The target was a DUF2283 domain-containing protein from Microcella sp.

Target sequence: MDIQFDPEADAAYISLRGNESTYSHMVALDPESAGGMFNFDFDTDGLLMGVEILGARLLLHPDVLSASGGSAVSSGL

Starting nanobody, numbered sequentially along the chain: QVQLQESGGGLVQAGGSLRLSCAASGRTDSIRYIGWFRQAPGTEREFVAAIIWSSGSTYYADSVKGRFTISIDKAKNTVYLQMNSLKPEDTAVYYCAASVRDSSGNVGYYWGQGTQVTVSS

Structure prediction before any mutation:
Amino acid sequence: MDIQFDPEADAAYISLRGNESTYSHMVALDPESAGGMFNFDFDTDGLLMGVEILGARLLLHPDVLSASGGSAVSSGL
Amino acid sequence: QVQLQESGGGLVQAGGSLRLSCAASGRTDSIRYIGWFRQAPGTEREFVAAIIWSSGSTYYADSVKGRFTISIDKAKNTVYLQMNSLKPEDTAVYYCAASVRDSSGNVGYYWGQGTQVTVSS
Repeated sequence: MDIQFDPEADAAYISLRGNESTYSHMVALDPESAGGMFNFDFDTDGLLMGVEILGARLLLHPDVLSASGGSAVSSGL
Repeated sequence: QVQLQESGGGLVQAGGSLRLSCAASGRTDSIRYIGWFRQAPGTEREFVAAIIWSSGSTYYADSVKGRFTISIDKAKNTVYLQMNSLKPEDTAVYYCAASVRDSSGNVGYYWGQGTQVTVSS
């Protein structure tokens, strides 16, 4: 699991893909219902392979953003 | 590679309208979505609106909902931002960006050069 943050796009990407996952499609949540802008990437087997968060500075803790480009943040998993 | 070219910026009175264009070229089959962003001097670049390349589903920042409309013409590989009821606080350089998944499965962003929008009171 890996989190990448692009500060110009204000977008964070949480990678959940396994080896040899093949992208199939993206499902976007309604921003009003979700309280933010989340895009969910699924593979051809219907497994979640990634989550993109637009407006990452408003939706993610600053400690998560400052750690981006390294190990994924995990707590009690 | 994806290249993006913005156009349509200019000077407009408050309450007026402008339409921005974002023409995409290159490997447009790899585009996940096109987003519009804006940056005023001394501020961070902020999200404005996005459209899913394949489905046409749209998203808007709260500050522009009801005033801005994003649309796509896939035959022209062009995304439009119709900006109505413009306010002085909408003054910024507007950038389009493409969210792209490369052949290695990584997500990255390609940017246009920007177009200036100035809204006078």

Every structure and binding outcome described here was predicted by computation rather than measured.

## Round 1: R32Y and Y109F

The predicted outcome for R32Y with Y109F, compared with the starting nanobody, was a loss. In CDR1, the binder's R32 had rested against target M26 and formed salt bridges with target D41 and E52. In CDR3, its Y109 had touched target D6, A9 and A11 and hydrogen-bonded to E52.

The double mutant could not be placed reliably on the target, so its contacts were unknown. Removing a positive charge and a hydroxyl from the same acidic patch may have been too costly. The starting nanobody remained the working design.

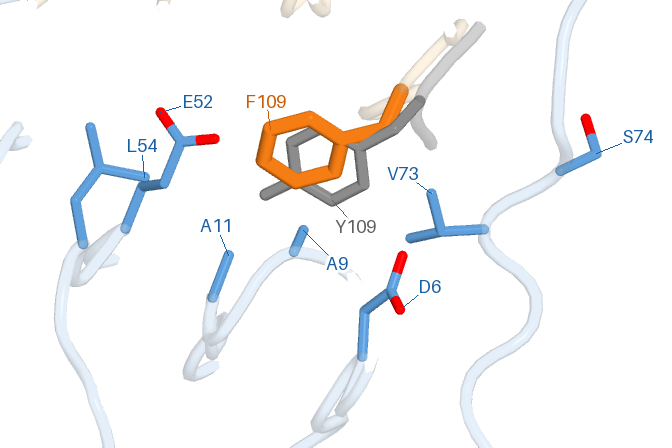
Y109F is shown with the old side chain in gray, the new one in orange, and target residues including D6, A9, A11 and E52 in blue. The close-ups each come from a single predicted structure, whose polar contacts are dashed; the text goes by what most predictions agree on, which may be fewer bonds.

## Round 2: Y109F

The binder with Y109F alone was predicted to match the working design. Lacking the hydroxyl, phenylalanine gave up the hydrogen bond to target E52, though it lay against that residue and target A9. The bond therefore seemed dispensable, which pointed to R32Y, alone or in combination, as the trouble in the previous round. Y109F was not kept.

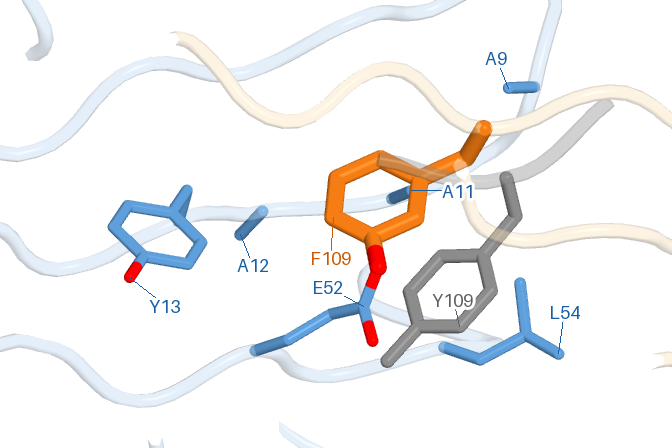
Y109F is shown near target A9, A11, Y13 and E52, with the old binder superimposed on the new pose.

## Round 3: R101I

The R101I mutation left predicted affinity about where it was. The binder's R101, in CDR3, had hydrogen-bonded to target Y13, leaned on Y23 and formed a salt bridge with D41. Isoleucine kept only close contact with target Y23 and D41, while a backbone hydrogen bond appeared between binder S103 and target Y23. These may have offset the lost polar interactions. The working design kept its arginine.

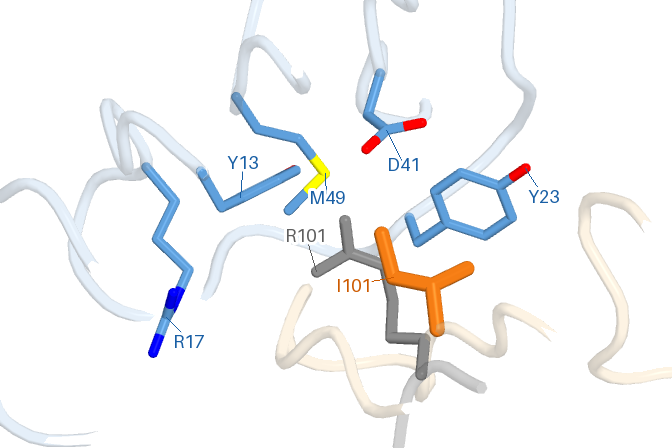
R101I is shown among target Y13, R17, Y23, D41 and M49.

## Round 4: Y33R

The computed expectation was that Y33R weakened binding. The binder's Y33, in CDR1, had fitted against target M26, E52 and L54 and hydrogen-bonded to E52. Arginine could in principle pair with that glutamate, but no dependable structure emerged for the mutant complex. A flexible, charged chain was plausibly a poor substitute for a ring beside methionine and leucine. The mutation was dropped.

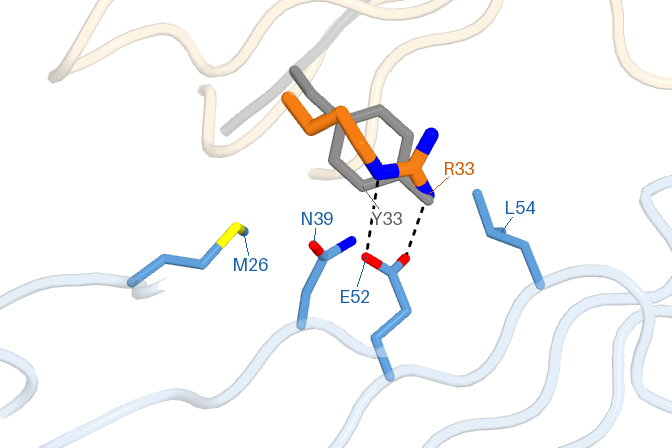
Y33R is shown with target M26, N39, E52 and L54.

## Round 5: R101M

For R101M, the predicted result against the working design was a large gain. Methionine gave up arginine's hydrogen bond to target Y13 and salt bridge to D41, but stayed against Y23 and D41 and also reached target M49. Elsewhere, binder R32 settled against target Y23 and D41, and binder E44 against target R57.

Since isoleucine had made little difference here, hydrophobicity alone was an unlikely explanation. The longer, unbranched methionine probably fitted the site better. R101M entered the working design.

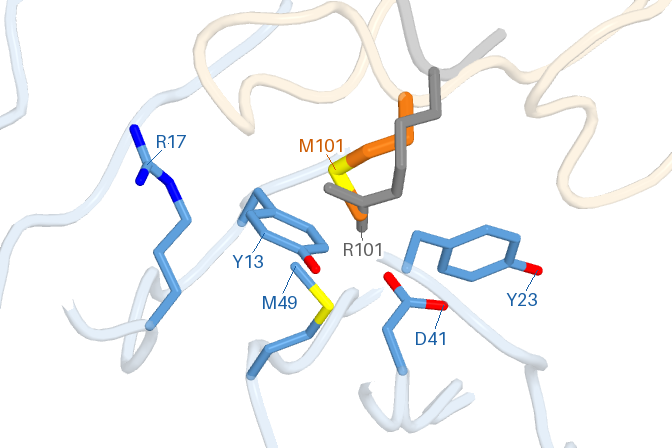
R101M is shown among target Y13, R17, Y23, D41 and M49.

## Round 6: G105I

The binder with G105I fell far short of the working design in predicted binding. This CDR3 glycine had only grazed target Y13 and R17, and isoleucine merely brushed R17. However, the backbone of binder S104 lost its hydrogen bond to target R17, and framework E44 lost its salt bridge and packing with target R57. Glycine may have allowed a loop shape that a branched residue could not adopt, and it stayed in place.

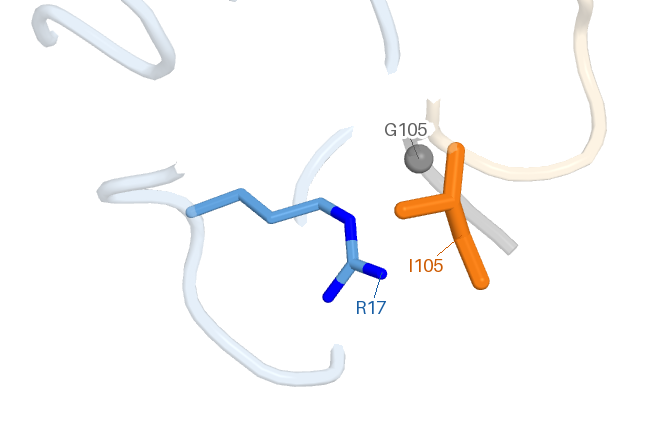
G105I is shown beside target R17.

## Round 7: Y33F

The Y33F mutation severely compromised predicted affinity. The ring still touched target E52, but its hydrogen bond to that residue and its contact with target M26 disappeared. Binder S99 picked up a hydrogen bond to target E52, while other contacts loosened, including that of binder M101 with target M49.

As only a hydroxyl had been removed, a hydrogen-bond donor appeared to matter much more at binder position 33 than at 109. The mutation was discarded.

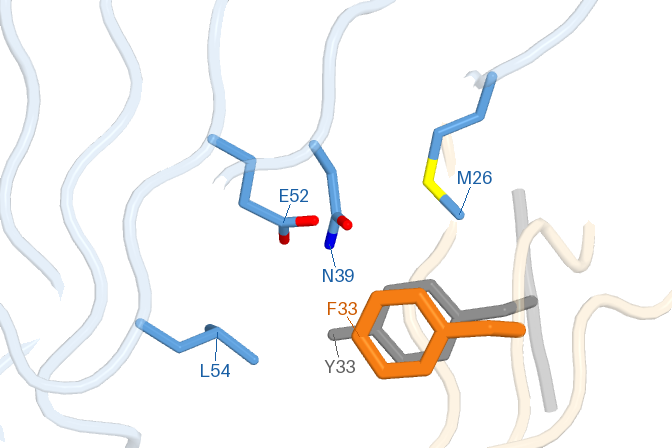
Y33F is shown with target M26, N39, E52 and L54.

## Round 8: N106D

The prediction was that N106D weakened binding. The CDR3 asparagine had made no consistent contact with the target, whereas aspartate formed a salt bridge with target R17. The contacts thus did not explain the loss, although in general a salt bridge need not repay the cost of drawing charges out of water. The working design retained N106.

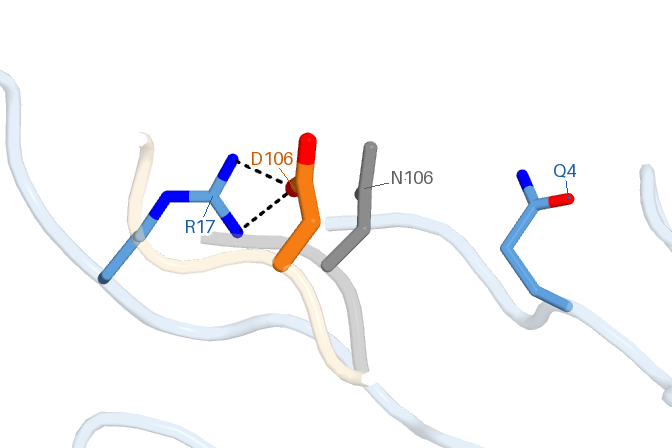
N106D is shown near target Q4 and R17.

## Round 9: S104D

Set against the working design, S104D was a wash in predicted binding. Serine and aspartate at this CDR3 position both hydrogen-bonded to target R17 through the backbone. The added negative charge found no partner of its own, which probably explained the indifference. The mutation was not carried forward.

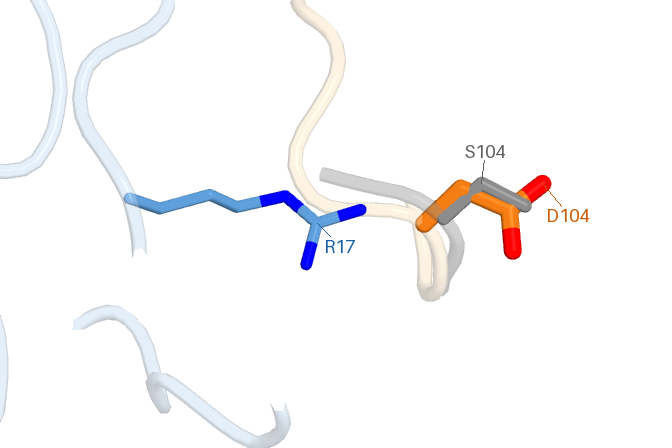
S104D is shown beside target R17.

## Round 10: I52L

The binder with I52L was predicted to outbind the working design. In CDR2, isoleucine had rested on target M26, whereas leucine met target A28, P31 and M37 as the binder shifted its seat. Binder Y33 moved from target M26 to M37 and L54, and binder S57 reached target P31, while binder R32 lost its packing against target Y23 and D41.

Leucine is the same size as isoleucine but branches farther from the backbone, so the benefit likely came from shape. I52L joined R101M in the working design.

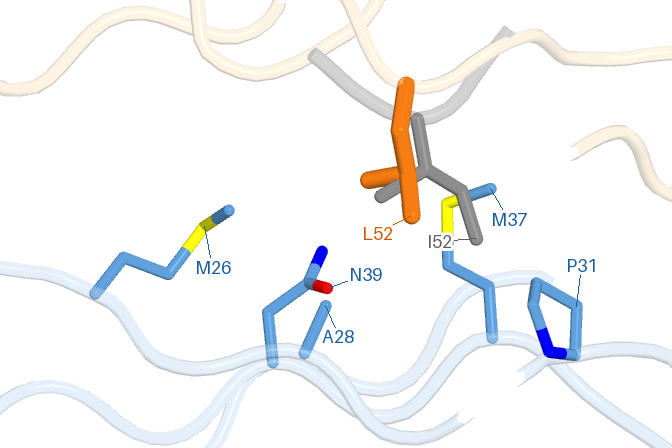
I52L is shown with target M26, A28, P31 and M37, with the old binder superimposed on the new pose.

## Round 11: L52M and S99A

Together, L52M and S99A reduced predicted affinity. Methionine at binder position 52 kept target M37 but traded A28 and P31 for M26. In CDR3, alanine could not make the hydrogen bond that S99 had formed with target E52, and scarcely reached that residue. Either the altered packing or the missing bond could have been responsible, and neither mutation was kept.

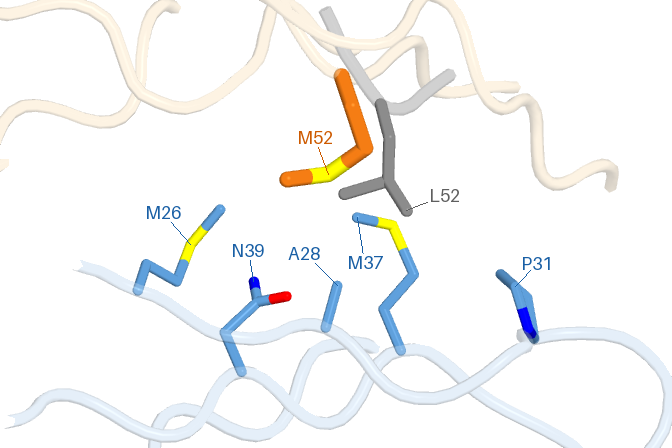
L52M is shown among target M26, A28, P31, M37 and N39.

## Round 12: Y33W and Y59L

The computed expectation was that Y33W with Y59L strengthened binding. Tryptophan preserved tyrosine's contacts with target M37, E52 and L54, along with the hydrogen bond to E52, which its indole NH can donate. In CDR2, binder Y59 had covered target P31, G35, G36 and M37, and the smaller leucine kept P31 and G36.

A broader ring that still donated a hydrogen bond may have helped, as may a more compact residue against the target's glycines, but the effects could not be separated. Both mutations entered the working design.

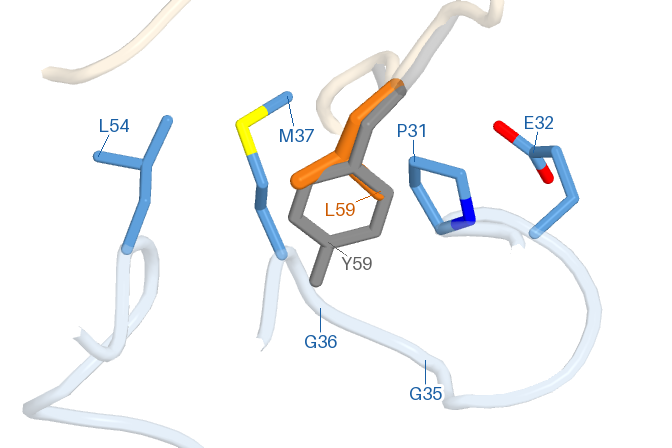
Y59L is shown near target P31, G35, G36 and M37.

## Round 13: S57Y and S99R

The predicted outcome for S57Y with S99R, relative to the working design, was a large loss. In CDR2, tyrosine extended serine's contact with target P31 across A28, L29 and D30. Arginine at binder position 99 replaced a hydrogen bond to target E52 with a salt bridge.

Meanwhile, binder L52 lost target A28 and P31, and the backbone of binder G105 lost a hydrogen bond to target R17. The bulkier side chains may have won their contacts at their neighbors' expense. Both serines stayed.

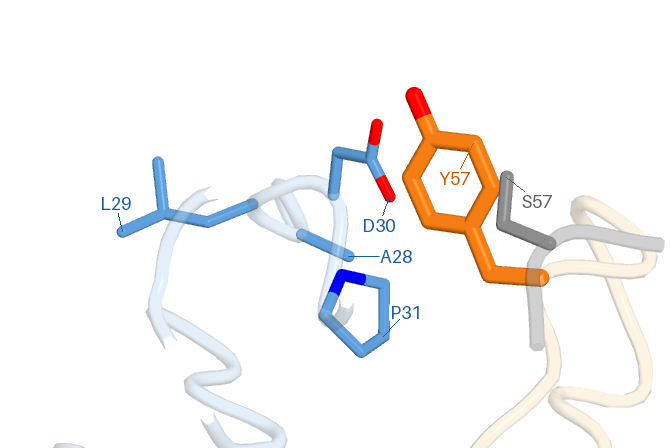
S57Y is shown along target A28, L29, D30 and P31.

## Round 14: W33Y and L59H

The binder with W33Y and L59H was predicted to underperform the working design. The restored tyrosine touched the same target residues as tryptophan and still hydrogen-bonded to target E52. Histidine kept leucine's contacts with target P31 and G36 and added M37, which binder A50 also reached.

These contacts offered no clear reason for the decline, and the smaller ring at position 33 could not be judged apart from the more polar residue at 59. The pair was set aside.

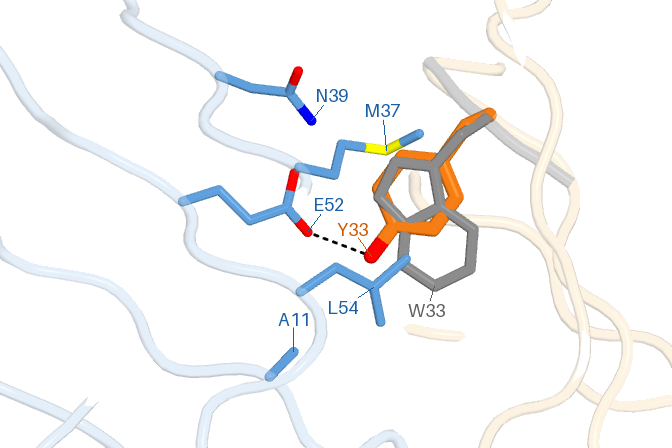
W33Y is shown with target M37, N39, E52 and L54.

## Round 15: W33S and Y109H

The W33S and Y109H mutations sharply lowered predicted affinity. Serine lost tryptophan's contacts with target M37 and E52, including the hydrogen bond, and only skimmed L54. Histidine stayed on target A9 but hydrogen-bonded to D6 instead of E52. Binder F47 also parted from target L54, and binder L52 from target P31.

Target E52 had thus lost both aromatic partners, and the small serine probably left a gap beside it. Neither mutation was retained.

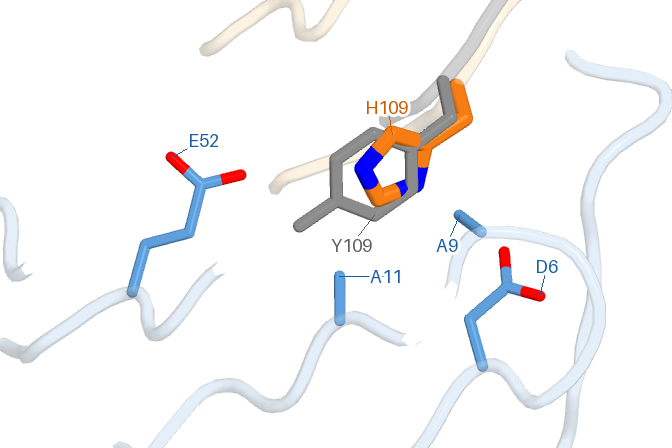
Y109H is shown among target D6, A9, A11 and E52.

## Round 16: S104G

The prediction was that S104G left binding essentially unchanged. Glycine made the same backbone hydrogen bond to target R17 as serine had. Together with the earlier aspartate result, this suggested that binder position 104 contributed mainly through its backbone. The working design kept serine.

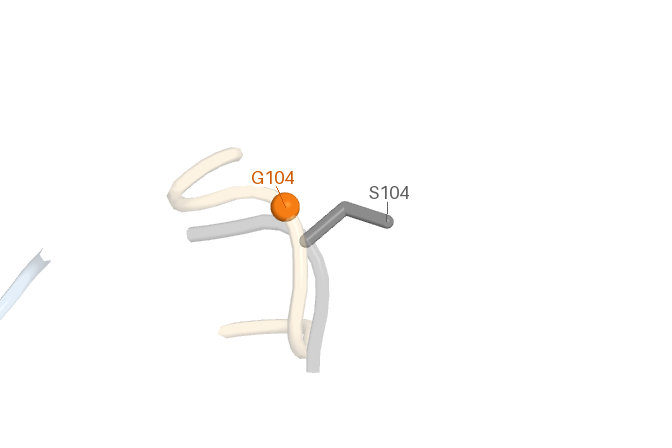
S104G is shown with no target residue near enough to be drawn.

## Round 17: L59P and S104L

For L59P with S104L, the modelled result against the working design was a large loss of binding. Proline exchanged leucine's contacts with target P31 and G36 for M37, while binder L104 preserved the backbone bond to target R17. Packing also disappeared between binder W33 and target E52, binder F47 and target L54, and binder L52 and target A28.

Proline can distort a strand and position 104 had been tolerant, so L59P was the likelier cause, though it was not tested alone. Both were dropped.

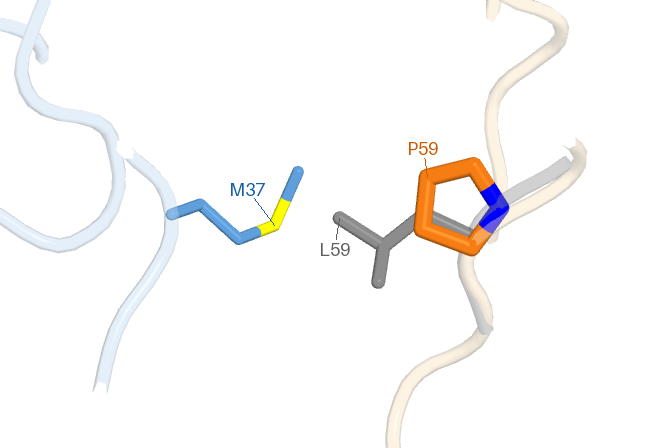
L59P is shown beside target M37, with the old binder superimposed on the new pose.

## Round 18: L52S

The binder with L52S trailed the working design in predicted binding. Leucine had spanned target A28, P31 and M37, whereas serine made only glancing contact with M37. A new contact between binder L59 and target L54 apparently did not compensate. Serine was probably too small and polar to cover this nonpolar patch, and leucine stayed.

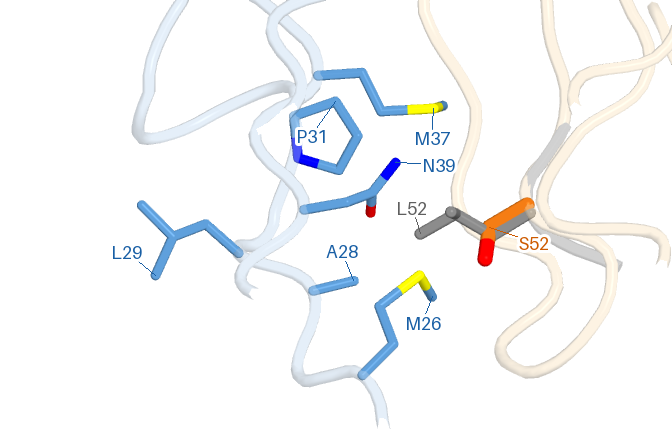
L52S is shown near target M26, A28, P31 and M37.

## Round 19: L52Y and V107I

The L52Y and V107I mutations together spared predicted affinity without improving it. Tyrosine kept leucine's contacts with target A28, P31 and M37, added M26 and N39, and hydrogen-bonded to N39. In CDR3, isoleucine kept valine's contact with target Y13 and also touched E52. The pair was tolerated, perhaps because the nonpolar patch remained covered, but the extra contacts brought no evident benefit. Neither mutation was adopted.

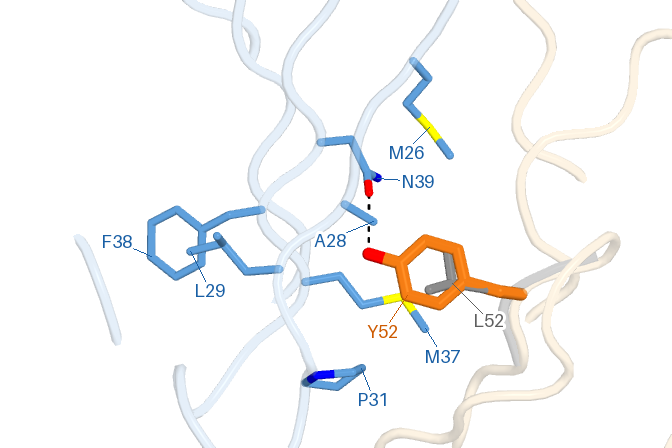
L52Y is shown among target M26, A28, P31, M37 and N39.

## The final design and what the predictions favored

The best design carried Y33W, I52L, Y59L and R101M. It was predicted to bind far better than the starting nanobody, and its interface was modelled with confidence.

Final sequence: QVQLQESGGGLVQAGGSLRLSCAASGRTDSIRWIGWFRQAPGTEREFVAAILWSSGSTLYADSVKGRFTISIDKAKNTVYLQMNSLKPEDTAVYYCAASVMDSSGNVGYYWGQGTQVTVSS

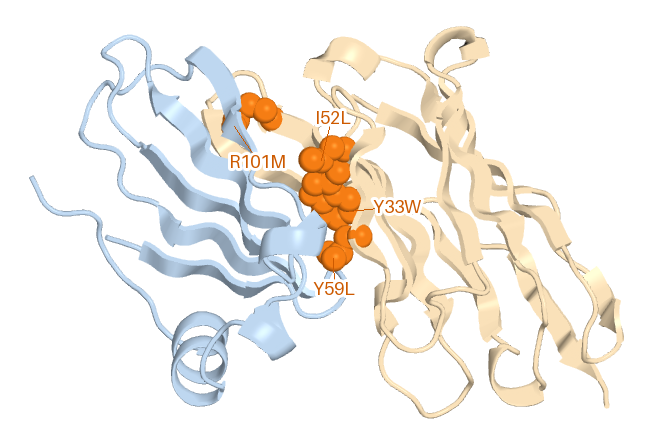
The whole final complex is shown with the target in pale blue, the binder in pale orange, and the side chains that differ from the start as orange spheres.

The predictions favored a binder that met the target's acidic strand residues, D41 and E52, while covering the nonpolar surface around them. Binder R32 supplied the salt bridges, and S99 hydrogen-bonded to target E52. Binder position 33 did best with an aromatic hydrogen-bond donor, either tyrosine or the tryptophan that arrived with L59, whereas position 109 tolerated losing its hydroxyl.

Around that center, shape appeared to matter. Methionine was favored at binder position 101, against target Y23 and D41. Position 52 favored a side chain spanning target A28, P31 and M37, for which leucine sufficed, with binder L59 alongside on target P31 and G36. The CDR3 backbone held target R17, with glycine preferred to isoleucine at 105 and latitude at 104. Framework residues, never varied, added aromatic contacts and salt bridges to target E8, E32 and R57.

The predictions disfavored losing the ring or the donor at binder position 33, shrinking 52 to serine, and placing aspartate at 106. They also disfavored the pairs that removed R32, enlarged both 57 and 99, or put proline at 59. Added contacts and salt bridges did not reliably improve predicted binding, especially when existing packing was displaced.